Engineer: The target is the DNA-binding transcriptional regulator YiaG from Methylobacterium: MSDPESVRSTADAMSAAQMREALEALGLTQAGGARLLGVDGRTVRRWCAEPGPTAREVPPTVARFLRFLIGAKIRPEEVEATLRNGAAPATEM

The starting nanobody is: QVQLQESGGGLVQAGGSLRLSCAASGSIASMKAATWYRQAPGKQREWVATMLRKGYTIYASSVEGRFTLSRDNAKNTVYLQMNSLKPEDTAVYYCNLEKGRGDYWGQGTQVTVSS

Here is the predicted structure of the unmutated complex.
Amino acid sequence: MSDPESVRSTADAMSAAQMREALEALGLTQAGGARLLGVDGRTVRRWCAEPGPTAREVPPTVARFLRFLIGAKIRPEEVEATLRNGAAPATEM
Amino acid sequence: QVQLQESGGGLVQAGGSLRLSCAASGSIASMKAATWYRQAPGKQREWVATMLRKGYTIYASSVEGRFTLSRDNAKNTVYLQMNSLKPEDTAVYYCNLEKGRGDYWGQGTQVTVSS
Repeated sequence: MSDPESVRSTADAMSAAQMREALEALGLTQAGGARLLGVDGRTVRRWCAEPGPTAREVPPTVARFLRFLIGAKIRPEEVEATLRNGAAPATEM
Repeated sequence: QVQLQESGGGLVQAGGSLRLSCAASGSIASMKAATWYRQAPGKQREWVATMLRKGYTIYASSVEGRFTLSRDNAKNTVYLQMNSLKPEDTAVYYCNLEKGRGDYWGQGTQVTVSS
């Protein structure tokens, strides 16, 4: 696992437009992105907002995660299923 | 139905360059994504780089700064420019195109980098 601070090239930056395009490539609405990422919908709206007082930078960890899903061709449904199956018992409770 | 044909692979000395082409049998202007993968013998296929519909390009860290994606919509072709090649770049390179509901693969082109 590389040091997060050693990975600060422009390739790690993600603009609001790139965030919106990444969500589109994954077939996600902003609400779907929030659900996938485990954050409030307002947070994703701010990451996707045009530059201005309410806009917020996309965290590098979020950018890296979305790029991983795109490159590995992992669909959001697979992520959610994996997280659920890790907690899902067989037919017993 | 889109057919993809990779070309431009070959043998090159370390430090050299190659440009791979991925020619599509139909328009690529409306593609969702174009991706290059590579696979060396006995290893898992690995992601190299992806270009999204509006031109956002992302790269695996092992190739960033050395490889560049581009496209020519008039020729229905995506390119991978590979500079500063290393022996560890030796692999069969595969092009993938996501378009509409389709997910299309080429047959691969061999890149061999000698030390």

Analyst: All structures and binding effects here are computed rather than measured, so they may be mistaken.

Engineer: Numbering each chain sequentially, what is your verdict on binder mutation T57S: a help, a hindrance, or neither?

Analyst: A predicted help, so it joins the parent sequence. Neither threonine nor serine at this CDR2 position keeps steady contact with the target. Nearby binder G55 gains a backbone hydrogen bond to target E21, so the benefit may come indirectly through the loop's shape.

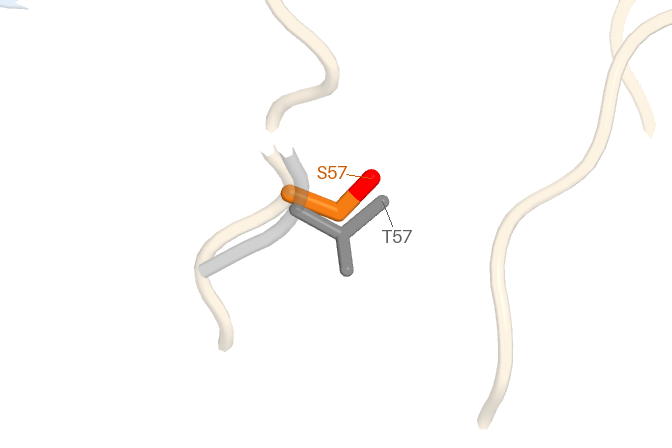
T57S is shown with the old side chain gray and the new one orange; target residues, blue in close-ups, are too distant to appear here. Only one of the repeated predictions is pictured each time, with dashes for its possible hydrogen bonds; the text follows the consensus of the predictions, so the two can differ.

Engineer: I'm thinking about T50R+Y56F for the binder. Worth it?

Analyst: Probably not; binding is predicted to fall. Binder F56 still lies against target M14, Q18 and E21, but without the hydroxyl it loses the hydrogen bond to target R67. Binder R50 hydrogen-bonds to the backbone of target I70 and G71, yet brings positive charge near target K73, which loses its bond to binder N96. Either mutation could be responsible.

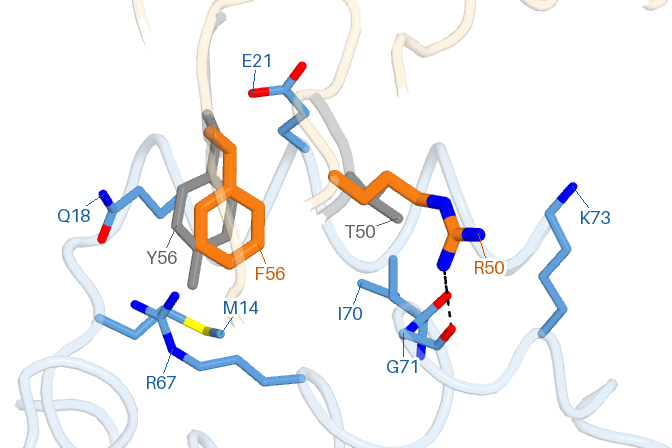
T50R+Y56F is shown with target M14, Q18, E21, R67, I70, G71 and K73.

Engineer: Would you expect L52M+I58V to help this binder engage the target?

Analyst: No, it is expected to hinder engagement severely. In the parent sequence, L52 rests against target E21, A25 and I70, and binder I58 against target R67 and I70. The variant has no reliable modelled placement, so disruption of this CDR2 packing is only an inference.

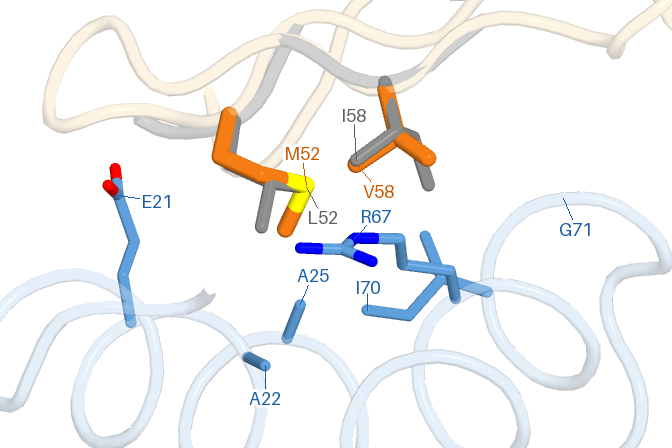
L52M+I58V is laid onto the parent's pose beside target E21, A25, R67 and I70.

Engineer: For the Y56N variant, which way does binding move?

Analyst: Downward: predicted binding deteriorates. The binder's tyrosine covers target M14, Q18 and E21 and hydrogen-bonds to R67, whereas asparagine bonds to target E21 and E24. The binder shifts, and its L52 leaves target E21 and I70. A small polar side chain apparently cannot replace the ring's broad contact.

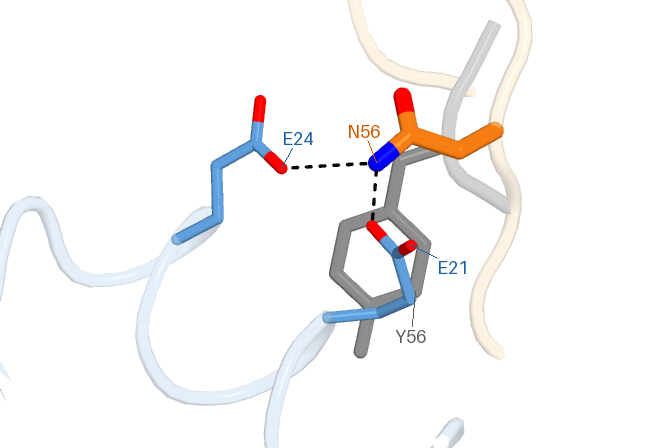
Y56N is shown with target E21 and E24, with the old binder laid onto the new pose.

Engineer: Is the E98K variant a weaker or stronger partner for the target?

Analyst: Weaker, by prediction. Binder E98, in CDR3, forms a salt bridge with target K73, and lysine puts a like charge there instead. Target K73 also trades its hydrogen bond with binder N96 for one with binder Y37. Turning attraction into repulsion is the likely cost.

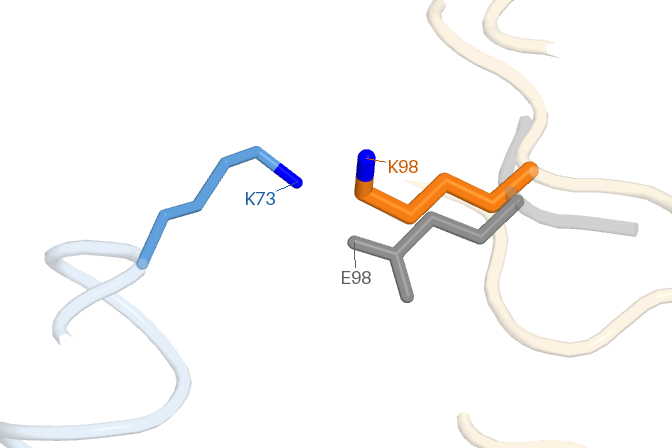
E98K is shown with target K73.

Engineer: Is T50V+L52K a help, a hindrance, or neither?

Analyst: A large predicted hindrance. Binder T50 only grazes target I70 and G71, while binder L52 occupies a partly nonpolar patch that includes target A25 and I70. Burying a lysine there may be costly, but no dependable complex emerges to show this or to separate the mutations.

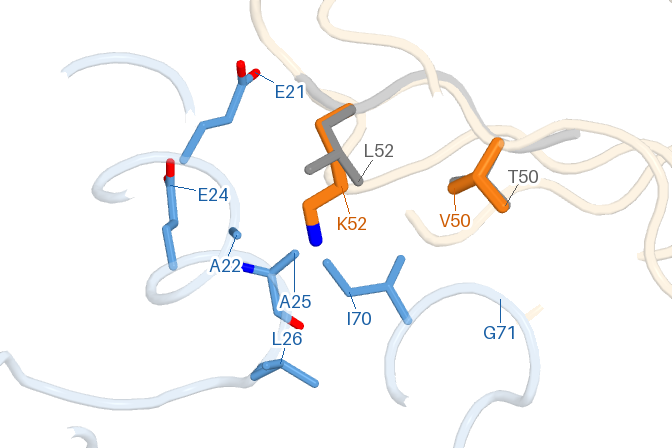
T50V+L52K is laid onto the parent's pose near target E21, A25, I70 and G71.

Engineer: How about K54T+N96S? Worth it?

Analyst: Probably not; binding is predicted to fall sharply. Binder K54 leans on target E21 and makes a backbone hydrogen bond to it, while binder N96 bonds to target K73. Serine might be too short to keep the latter bond, although the variant's placement is too uncertain to tell.

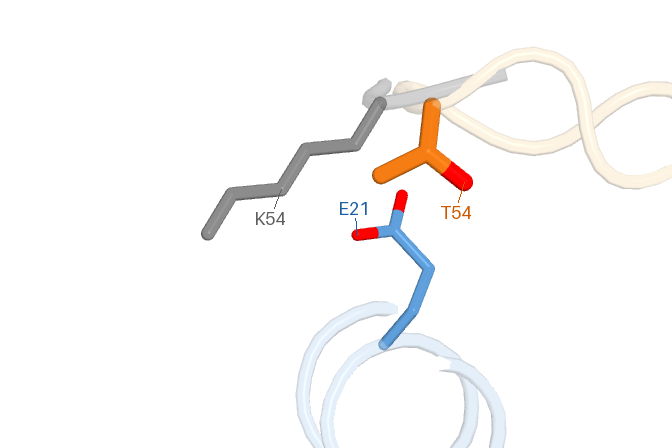
K54T is shown with target E21.

Engineer: Would you expect L52W+N96Q to help engagement?

Analyst: No, the prediction is for much poorer engagement. Tryptophan could crowd the leucine's site by target E21, A25 and I70, and glutamine's extra length could misplace the amide that bonds to target K73. Both ideas are tentative, since no convincing bound arrangement is found.

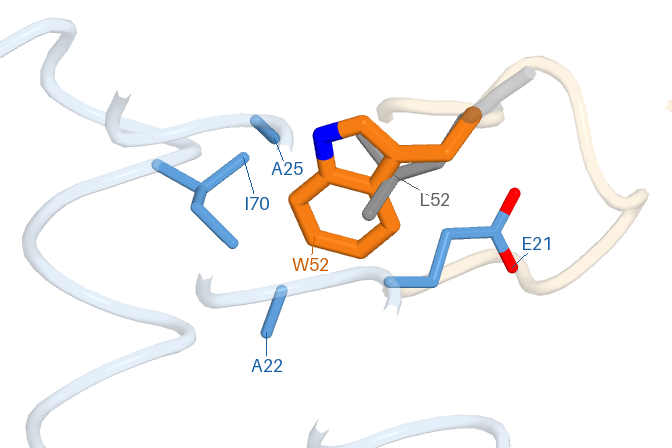
L52W is laid onto the parent's pose beside target E21, A22, A25 and I70.

Engineer: For A34M+I58W, what is the direction of any change in binding?

Analyst: Upward: predicted binding improves, and both mutations enter the parent sequence. Binder W58 meets target R67 and I70 as isoleucine does, and its broad ring may cover them better. Binder M34, in CDR1, has no lasting target contact, like the alanine it replaces, but could contribute indirectly.

Elsewhere, binder K32 and N96 gain packing against target A25 and K73 respectively, and the binder's framework Y37 bonds to the backbone of target G71. In exchange, binder L52 leaves target A25 and I70, and binder G55 loses its bond to target E21.

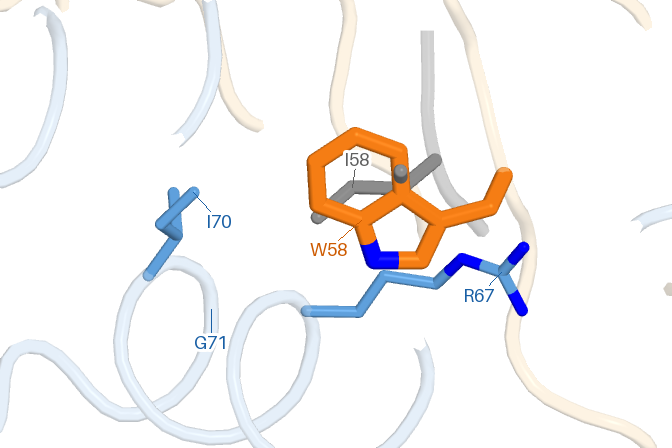
I58W is shown with target R67, I70 and G71.

Engineer: Is L52I+R53S a weaker or stronger partner?

Analyst: Weaker, as modelled. Binder R53 forms a salt bridge with target E24, whereas serine merely brushes target E21. Binder I52 keeps contact with target E21 and swaps A22 for I70. The lost charge pair is a plausible cause, though isoleucine's different branching may also matter.

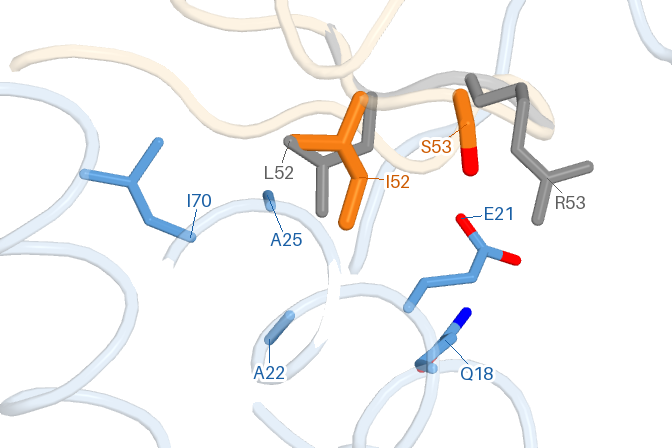
L52I+R53S is shown with target Q18, E21, A22, A25 and I70, with the old binder laid onto the new pose.

Engineer: Could you give me your verdict on K54G+D103W?

Analyst: A predicted help, and both are carried forward. Binder G54 keeps the backbone hydrogen bond to target E21, which needs no side chain. In CDR3, W103 replaces aspartate's salt bridge to target K73 with packing against target K73 and R75, whose long side chains can suit an aromatic face.

Binder E98 and W105 also lose their salt bridge and packing, respectively, with target K73. However, binder T35 now hydrogen-bonds to that lysine, binder R101 makes a backbone bond to target R75, and binder L52 regains target I70. The credit belongs to the pair of mutations.

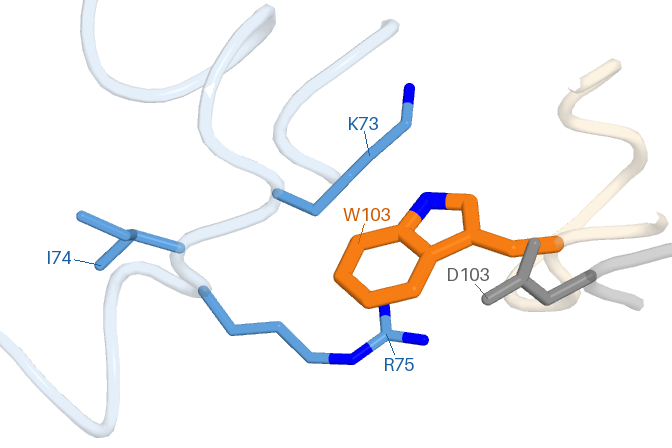
D103W is shown with target K73, I74 and R75.

Engineer: I'm thinking about G54K+W58M. Worth it?

Analyst: Probably not; a steep fall in binding is predicted. Binder K54 restores packing against target E21, and binder M58 still touches target R67 and I70. Farther away, binder N96 loses its packing with target K73, and binder R101 its salt bridge with target E77. Since earlier parent sequences tolerate K54, I suspect the missing ring, but the local contacts hardly explain so large a drop.

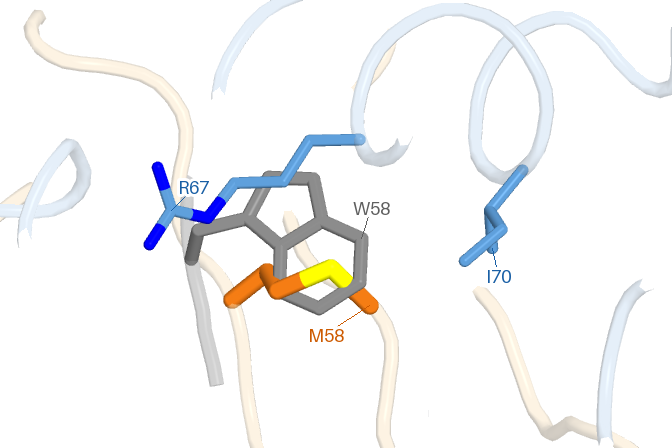
W58M is shown with target R67 and I70.

Engineer: Would you expect Y56H+W103P to help the binder engage?

Analyst: No, engagement is predicted to suffer greatly. Binder Y56 hydrogen-bonds to target R67 and the A13 backbone while covering M14 and Q18. With the binder repositioned, H56 only skims target E57. Binder P103 keeps none of tryptophan's steady contact with target K73 and R75. Removing large rings from both loops probably leaves too little to hold the original orientation.

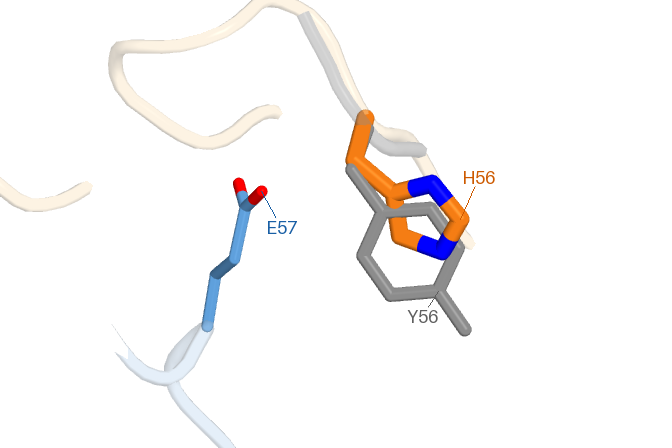
Y56H is shown with target E57, with the old binder laid onto the new pose.

Engineer: Which way does binding go with R101W+W103E?

Analyst: Downward, in the prediction. Binder R101, despite lying near the like charge of target R75, makes a backbone bond to it and a salt bridge to target E77. Tryptophan there finds no stable contact. Binder E103 scarcely reaches target K73, so the ring's packing is gone too. Binder E98 recovers its salt bridge with that lysine, apparently without making up the loss.

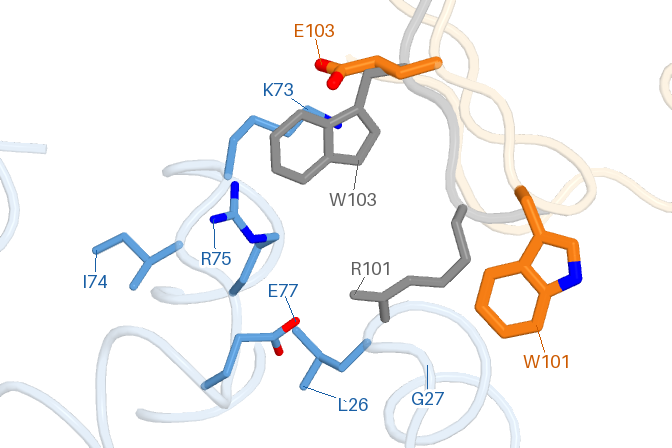
R101W+W103E is shown with target residues including K73, R75 and E77.

Engineer: Is T35I+G54S a weaker or stronger partner?

Analyst: Apparently neither; predicted binding is about the same, and the parent sequence stays. Binder I35 trades a hydrogen bond with target K73 for packing against target I70. Binder S54 keeps the backbone bond to target E21 and adds one from its side chain, while binder L52 loses target A22 and I70. The gains and losses may cancel.

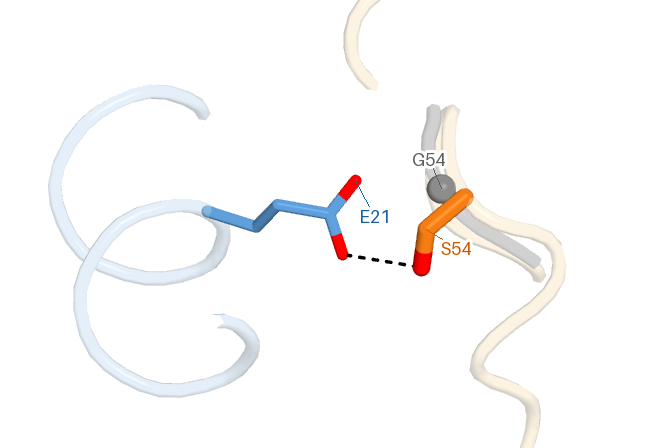
G54S is shown with target E21.

Engineer: What is your verdict on G54Q+N96Q: a help, a hindrance, or neither?

Analyst: A major hindrance, as computed. Binder G54 bonds through its backbone to target E21, and binder N96 both bonds to and lies against target K73. The variant cannot be placed reliably, as with every other variant that changes N96. That suggests the asparagine matters, although it is never mutated alone.

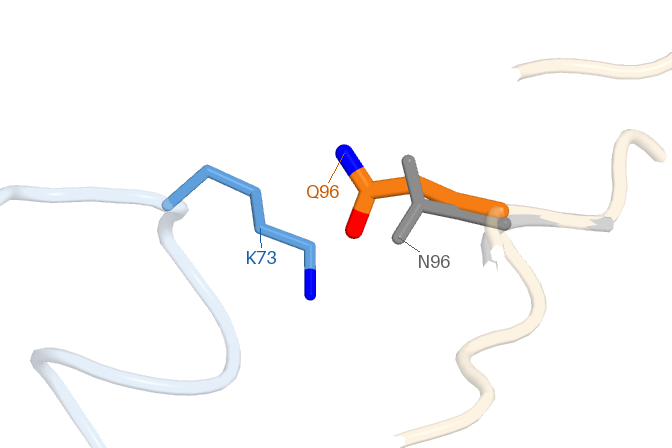
N96Q is laid onto the parent's pose beside target K73.

Engineer: Which design comes out best overall?

Analyst: The one carrying A34M+K54G+T57S+I58W+D103W. It has a confidently modelled interface and is predicted to bind far better than the start: QVQLQESGGGLVQAGGSLRLSCAASGSIASMKAMTWYRQAPGKQREWVATMLRGGYSWYASSVEGRFTLSRDNAKNTVYLQMNSLKPEDTAVYYCNLEKGRGWYWGQGTQVTVSS

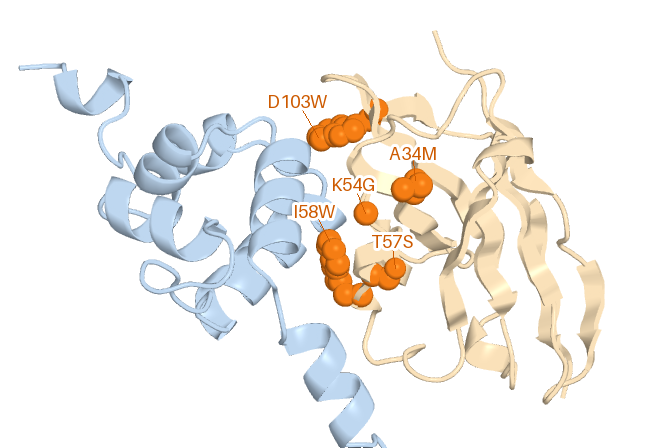
The final complex shows the target in pale blue and the binder in pale orange, with side chains that differ from the start as orange spheres.

Engineer: So what does this target want from a binder?

Analyst: The predictions favor large aromatic side chains laid against its long, often charged ones. Binder Y56 covers target M14 and Q18 and hydrogen-bonds to R67, binder W58 covers target R67 and I70, and binder W103 covers target K73 and R75. The binder's framework Y37 and W47 add support around target G71.

They also favor keeping binder L52 against target E21, A22 and I70, binder N96 bonded to target K73, and binder R53 and R101 opposite target E24 and E77. Binder position 54 reaches target E21 through its backbone, so glycine suffices. Most of these preferences come from paired mutations, which leaves individual contributions uncertain.

The predictions argue against shrinking those aromatics, replacing L52 or N96, removing the salt-bridging arginines, or placing positive charge beside target K73.